# Nanobody edits at a helical site on a PcfK-like protein

This site on the PcfK-like protein posed a problem of mixed chemistry. Its largely helical surface set methionine, isoleucine and alanine among acidic and basic side chains, so a binder had to cover nonpolar groups without stranding the charges beside them.

Target sequence: MIDKAIAKLTEEMMKTDDPAIRAIEEHLTKRCTSIAVAEKLLDPEKTLKGALDAMRTEAKKRIINGVGVIPPDEGFRIVEGYFGISEIKETKQEQDNINVLDLI

Starting nanobody (VHH) sequence: QVQLQESGGGLVQAGGSLRLSCAASGRILAISHMGWFRQAPGKEREFVATVIYDLDLTVYADFVKGRFTLSRDNAKNMVYLQMNSLKPEDTAVYYCGASILILEGGRGVWRNYWGQGTQVTVSS

This is the structural model for those sequences.
């Protein structure tokens, strides 16, 4: 599941020469550390281009003197919202099911 | 002036094996992704396998995992695709693809590069 999601992100990034798409791909690949995140990234109606378009739509709402600017952290939060992963907690480095261990 | 050169394609009977090679040459500052895609007639180019250098991670498409193995020679900027248990549906042009950092206008820029492709034909 996780490898499949990363493969989808790689494929989409390699089909374009857009630095913003590359930045989004890098962020999401690092974020994709659980099956829950991977399932959301694998939604066939969601793409890196769609995520970039969501960011650009938000930037247009903030145009001041012809300049729309979104801080990088806020941009990535918009991207995560687009995929529906904002509320999924990042698993720890070990990625062992900590909740399973809590049940023991 | 980065170039990707594939080799190792050809005609093989079903169940057979081939090993593809790809070399990246030119003024390369770094490689972040390098691997293989394929395109069958009348279909879109599809992902096969890639190494992601920063993460020391190799990822495979589901349909080739277990039959194909991607390996690399970092000193030579090469990747290899060992393809075993080949099936007629593996018939395609196989493209090497890479995301490479180059110097452009005095600054580092990431660009995606593709080879010209190598034909793999698997007969029944």
């Amino acid at each position: 599941m996780i490898d499949k999601a990363i493969a989808k992100l790689t494929e989409e990034m390699m089909k374009t020469d857009d630095p913003a798409i590359r930045a989004i791909e890098e962020h999401l690949t690092k974020r994709c550390t659980s099956i829950a995140v991977a399932e959301k990234l694998l939604d066939p109606e969601k793409t890196l281009k769609g995520a970039l378009d969501a960011m650009r739509t938000e930037a247009k709402k903030r145009i001041i003197n012809g300049v729309g600017v979104i801080p990088p952290d806020e941009g990535f939060r918009i991207v995560e919202g687009y995929f529906g992963i904002s509320e999924i907690k990042e698993t720890k480095q070990e990625q062992d099911n900590i909740n399973v261990l809590d049940l023991i | 002036q980065v170039q990707l050169q594939e080799s190792g394609g050809g005609l093989v009977q079903a169940g057979g094996s081939l090993r593809l090679s790809c070399a990246a040459s030119g003024r390369i500052l770094a490689i972040s992704h390098m691997g293989w895609f394929r395109q069958a007639p009348g279909k879109e180019r599809e992902f096969v396998a890639t190494v992601i250098y920063d993460l020391d991670l190799t990822v495979y498409a589901d349909f080739v995992k277990g039959r194909f193995t991607l390996s690399r020679d970092n000193a030579k900027n090469m990747v290899y695709l060992q393809m075993n248990s080949l099936k007629p549906e593996d018939t395609a042009v196989y493209y090497c693809g890479a995301s490479i950092l180059i110097l452009e206008g005095g600054r580092g820029v990431w660009r995606n590069y593709w080879g010209q492709g190598t034909q793999v034909t698997v007969s029944s």

All structures and binding effects described here were predicted by computation, and none is an experimental finding. Numbering is sequential along each chain and follows no antibody scheme. Every edit was made in the binder, and each mutant was built on and compared with the best design so far, called the reference.

(1) R111T and N112D changed neighbouring CDR3 residues. Arg111 grazed target Asp17, while Asn112 lay against target Met14 and hydrogen-bonded to the backbone of Met13, Met14 and Thr16, with a further backbone bond to Asp17. The mutant was predicted to underperform the reference by a wide margin. No reliable binding geometry emerged. An aspartate may have been unable to replace the amide as a hydrogen-bond donor, although its effect was not isolated.

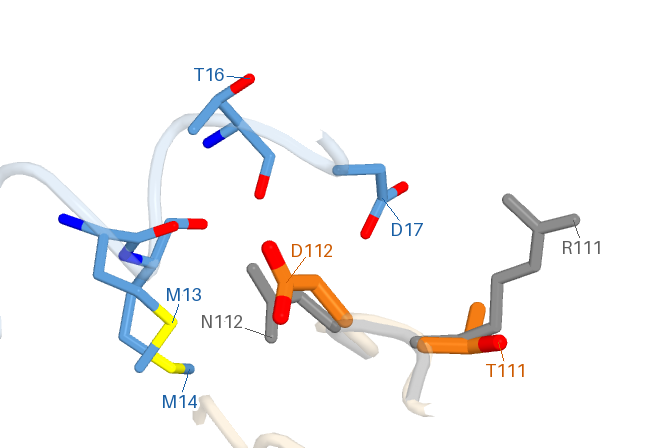
N112D and R111T are overlaid on the reference pose near target Met13, Met14, Thr16 and Asp17, with old side chains gray, new ones orange and target residues blue. Dashes in these pictures mark polar contacts in a single prediction; some don't hold up in repeat predictions, and the text doesn't count them.

(2) H33Y was paired with I52L. His33 in CDR1 rested on target Thr10 and Met13 and hydrogen-bonded to Glu25, while Ile52 in CDR2 brushed target Ile6 and Thr10. The prediction pointed to a large loss in affinity. The complex could not be modelled with confidence, possibly because tyrosine did not fit the space and bonding geometry of histidine.

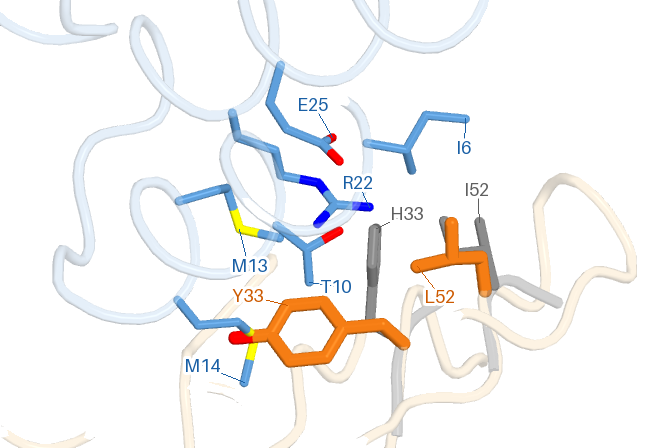
H33Y and I52L are overlaid on the reference pose near target Ile6, Thr10, Met13 and Glu25.

(3) A30S altered a CDR1 residue with no lasting target contact, and W110Y replaced a CDR3 ring that leaned on target Arg22. With these edits, the target was expected to find the nanobody a tighter partner, and both were carried into the new reference. Tyr110 kept the Arg22 contact, and binder Ser99 now packed against target Met13. The smaller ring may have let CDR3 settle closer, though Ser30, still without a steady contact, could have acted indirectly.

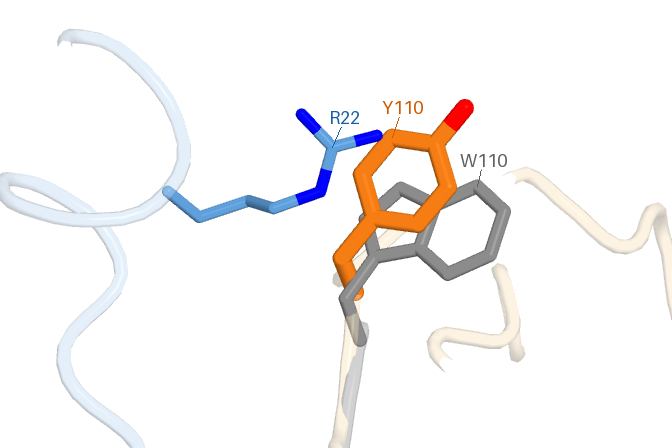
W110Y is shown beside target Arg22.

(4) V59W and S99L enlarged two contact residues. Val59 in CDR2 sat against target Asp3 and Ala7, and Ser99 in CDR3 touched target Met13 and hydrogen-bonded to Arg22. Relative to the reference, the pair made the predicted interaction much weaker. No dependable pose was found. Crowding by tryptophan and loss of the serine hydroxyl were both plausible causes.

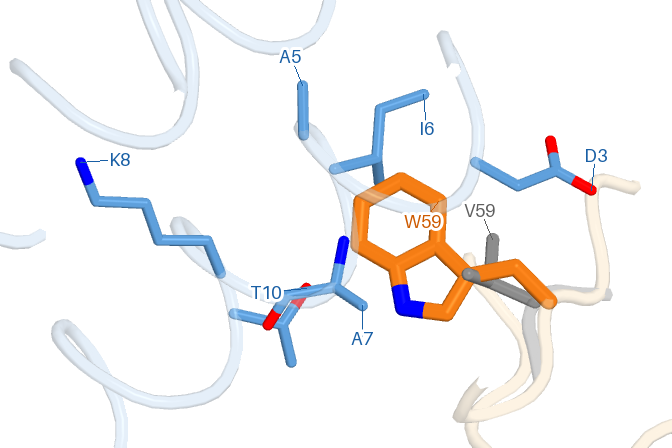
V59W is overlaid on the reference pose near target Asp3, Ile6, Ala7 and Thr10.

(5) I52L and L57F changed CDR2, where Ile52 skimmed target Ile6, Thr10 and Thr29, and Leu57 just reached Ile6. The model suggested that the edits hindered recognition of the target. Leu52 packed against target Ile6 and Thr29, and Phe57 against Asp3 and Ile6, but binder Asn112 lost its backbone hydrogen bond to target Asp17. Added packing at CDR2 may have come at the expense of the fit at CDR3.

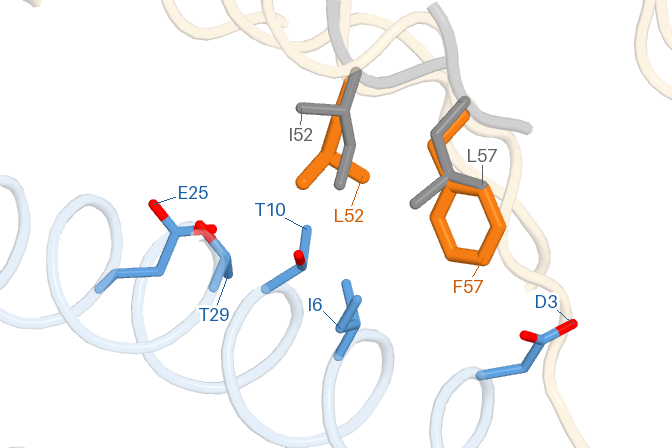
I52L and L57F are shown with target Asp3, Ile6, Thr10 and Thr29.

(6) H33R replaced the histidine contacting target Thr10, Met13 and Glu25, and R111M replaced an arginine that now formed a salt bridge with target Asp17. In the computed assessment, this binder fell far short of the reference. Arg33 formed a salt bridge with Glu25 but lacked the ring's packing, and Met111 made no stable contact. Binder Thr50 and Ser99 also lost their packing, and Asn112 its bond to target Asp17. The new ion pair apparently could not offset these losses.

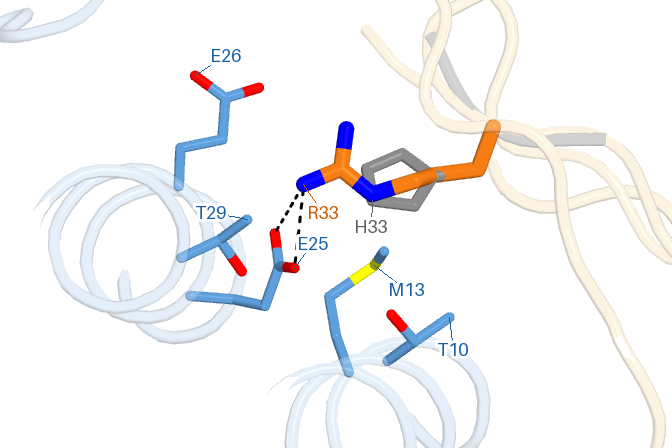
H33R is shown near target Thr10, Met13 and Glu25, with the earlier binder overlaid on the new pose.

(7) S32F changed a CDR1 serine hydrogen-bonded to target Arg22, and V59L lengthened the side chain on target Asp3 and Ala7. The modelled result read as a steep drop in affinity. The binder's placement was uncertain, leaving the missing hydroxyl or added bulk at either position as possible explanations.

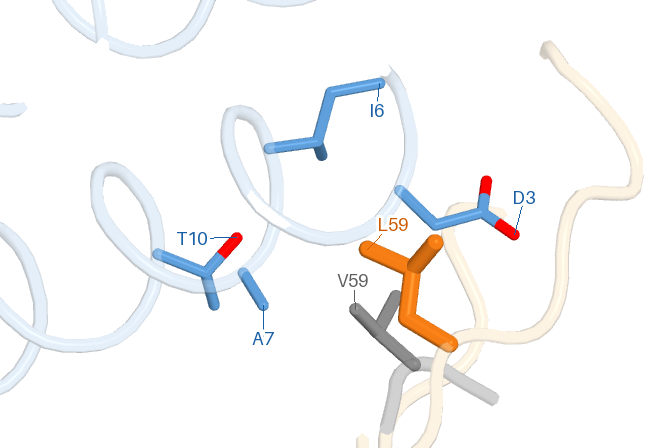
V59L is shown with target Asp3, Ile6, Ala7 and Thr10.

(8) L55D and G97P altered light contacts, those of CDR2 Leu55 with target Thr29 and Lys30 and of CDR3 Gly97 with target Met14. So edited, the nanobody was predicted to be a far looser partner. No trustworthy pose was available to explain this. Proline restricts the backbone and removes its amide hydrogen, which may have distorted the base of CDR3.

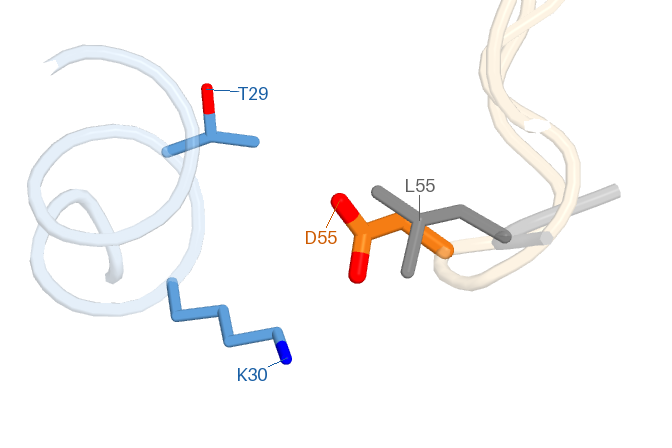
L55D is shown beside target Thr29 and Lys30.

(9) T50H replaced a CDR2 residue resting on target Thr10, and N112T shortened the residue contacting target Met13, Met14, Thr16 and Asp17. Compared with the reference, the computed interaction was weaker. His50 packed against target Thr10 and Met14, and binder Arg111 against Asp17. Thr112 still touched Met14 and hydrogen-bonded to Asp17, but no longer bonded to the backbone of Met13 and Thr16. Those bonds may have been worth more than the added contacts.

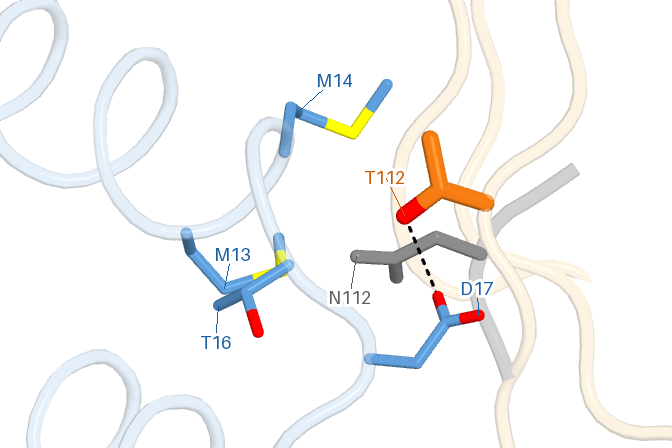
N112T is shown with target Met13, Met14, Thr16 and Asp17.

(10) V59I added a methyl group to the residue on target Asp3 and Ala7, and G97E replaced the glycine bordering target Met14. Modelling indicated that recognition was severely impaired. No convincing complex was obtained. A carboxylate confined beside methionine seemed the likelier cause, although every mutant with a larger residue at binder position 59 had also fared badly.

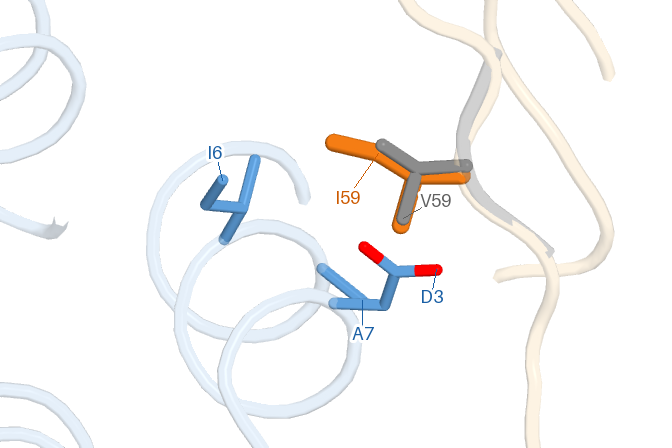
V59I is overlaid on the reference pose near target Asp3, Ile6 and Ala7.

(11) S99K and V109R added positive charge to CDR3. Ser99 contacted target Met13 and Arg22, whereas Val109 had no persistent partner. The mutant was predicted to outperform the reference and replaced it, retaining both edits. Lys99 lay along target Met13 and Arg22, hydrogen-bonded to the Arg22 backbone and formed a salt bridge with Glu25. Binder Tyr110 exchanged its packing on Arg22 for a backbone hydrogen bond, while Ser32 lost its bond to Arg22 and Arg111 its salt bridge with target Asp17. Lysine probably suited the site by pairing a nonpolar stem with a charged tip. Arg109 made no steady contact, but a longer-range contribution could not be excluded.

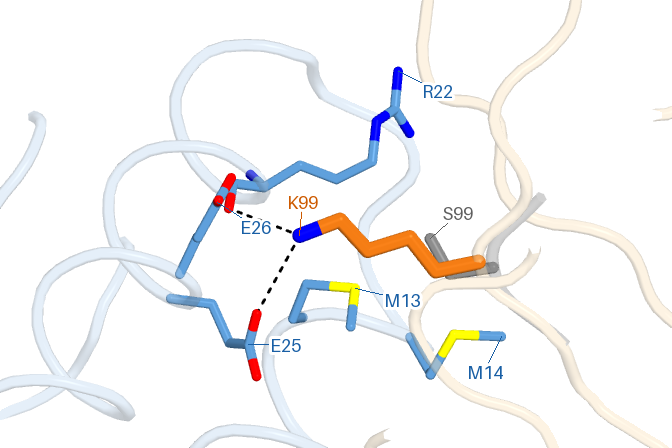
S99K is shown with target Met13, Arg22 and Glu25.

(12) S32E and H33K placed opposite charges in CDR1. Ser32 now had no regular contact, and His33 still engaged target Thr10, Met13 and Glu25. The prediction was for a large loss in affinity. Lys33 hydrogen-bonded to Thr10 and paired with Glu25, but Glu32 also lay near that target carboxylate. The histidine's packing disappeared, as did that of binder Thr50 on target Thr10 and Val59 on target Ile6. Repulsion and poorer packing probably both contributed.

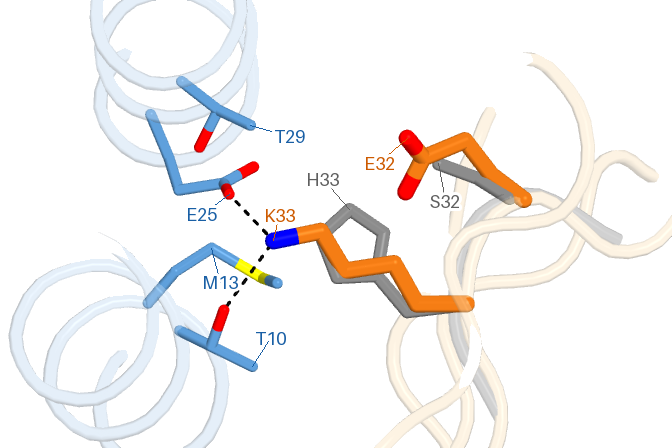
S32E and H33K are shown with target Thr10, Met13, Glu25 and Thr29.

(13) A98F enlarged a CDR3 residue that scarcely reached target Met14, and K99R replaced the lysine contacting target Met13, Arg22 and Glu25. With this pair installed, the target was expected to hold the nanobody much more loosely. The binding mode was unresolved. Since the charge was preserved, the bulk of the phenyl ring or the shape of the guanidinium group may have been responsible.

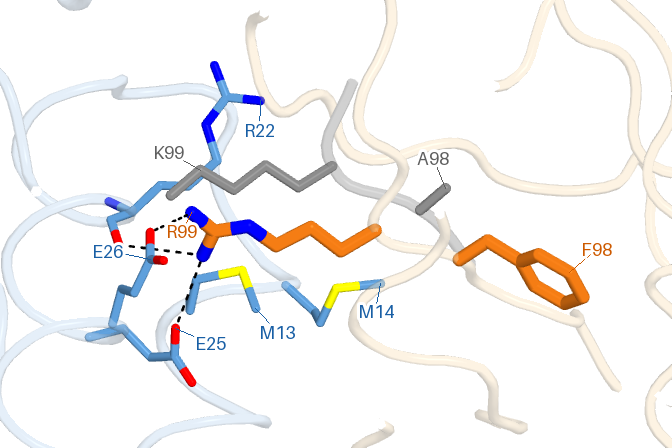
A98F and K99R are shown with target Met13, Met14, Arg22 and Glu25.

(14) N112L was combined with Y113N. Asn112 now hydrogen-bonded to target Arg22 and the Met13 backbone and rested on Met14, which binder Tyr113 touched lightly. Against the reference, the edits made the modelled interaction far weaker. Leu112 retained the packing and made a backbone bond to target Asp17, but lost the bonds to Met13 and Arg22. Although binder Tyr110 regained packing on Arg22, His33 lost its packing on target Thr10, and framework Phe37 and Phe47 lost contacts with target Glu11. Removing the amide may have unsettled the wider interface.

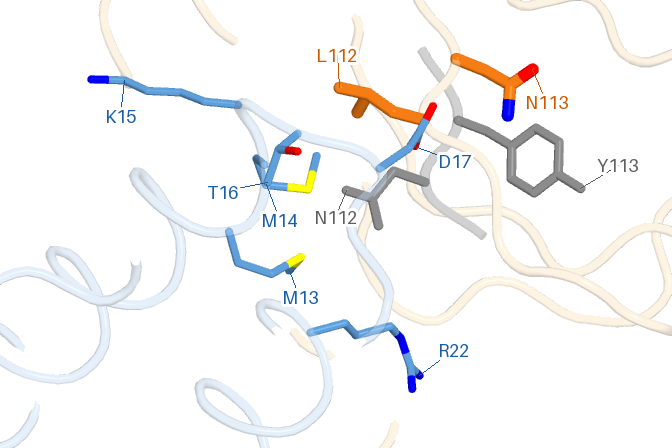
N112L and Y113N are shown with target Met13, Met14, Asp17 and Arg22.

(15) I52T changed the residue skirting target Ile6, Thr10 and Thr29, and N112K replaced the asparagine at target Met13, Met14 and Arg22. The model suggested much poorer recognition. Thr52 remained peripheral, while Lys112 bonded to the target backbone at Met14 and Thr16 and packed against Met14 and Asp17. In the binder framework, Phe37 lost its packing on target Glu11, and Glu44 and Arg45 lost their bonds to target Lys15. The longer lysine may have displaced this face of the nanobody.

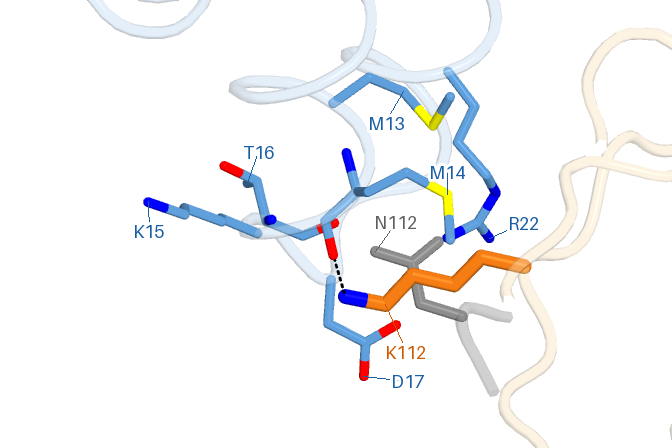
N112K is shown with target Met14, Lys15, Thr16 and Asp17.

(16) L55P and T58V altered CDR2 residues in marginal contact with target Thr29 and Asp3, respectively. The mutant was predicted to perform about as well as the reference, and neither edit was kept. Pro55 packed against Thr29, and binder Asp54 gained a salt bridge with target Lys30. Val58 had no lasting contact, however, and binder Thr50 lost its packing on target Thr10, so gains and losses may have cancelled.

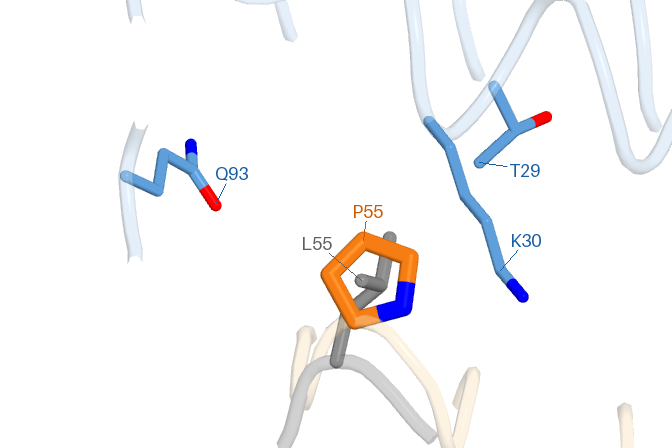
L55P is shown beside target Thr29 and Lys30.

The best design was mutant 11, which carried A30S, S99K, V109R and W110Y. It had a confidently modelled interface and was predicted to bind better than the starting nanobody.

Final sequence: QVQLQESGGGLVQAGGSLRLSCAASGRILSISHMGWFRQAPGKEREFVATVIYDLDLTVYADFVKGRFTLSRDNAKNMVYLQMNSLKPEDTAVYYCGAKILILEGGRGRYRNYWGQGTQVTVSS

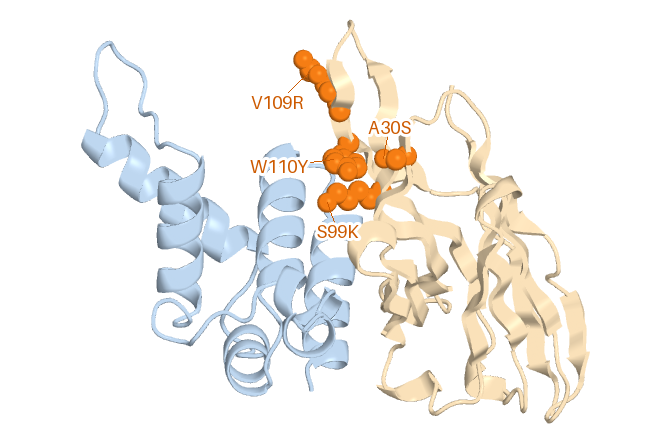
The whole final complex is shown with the target pale blue, the binder pale orange and the side chains that differ from the start as orange spheres.

Overall, the predictions favored side chains that combined packing with a well-placed polar group, although paired edits left individual contributions uncertain. Binder Lys99 and His33 both covered target Met13 while engaging Glu25, and binder Asn112 rested on target Met14 while bonding to the nearby backbone. Tyrosine at binder position 110 appeared to suit target Arg22, and compact Thr50 and Val59 fitted the target helix from Asp3 to Thr10. The unedited framework supplied aromatic packing through Phe37, Phe47 and Trp114 around target Ala7, Glu11 and Met14, while its Glu44 and Asp62 paired with target Lys15 and Lys4.

The predictions disfavored mutants that replaced binder His33 or Asn112, enlarged Val59, Gly97 or Ala98, or put an acid near target Glu25. They favored adding contacts where the existing packing on the target's helical face could be preserved.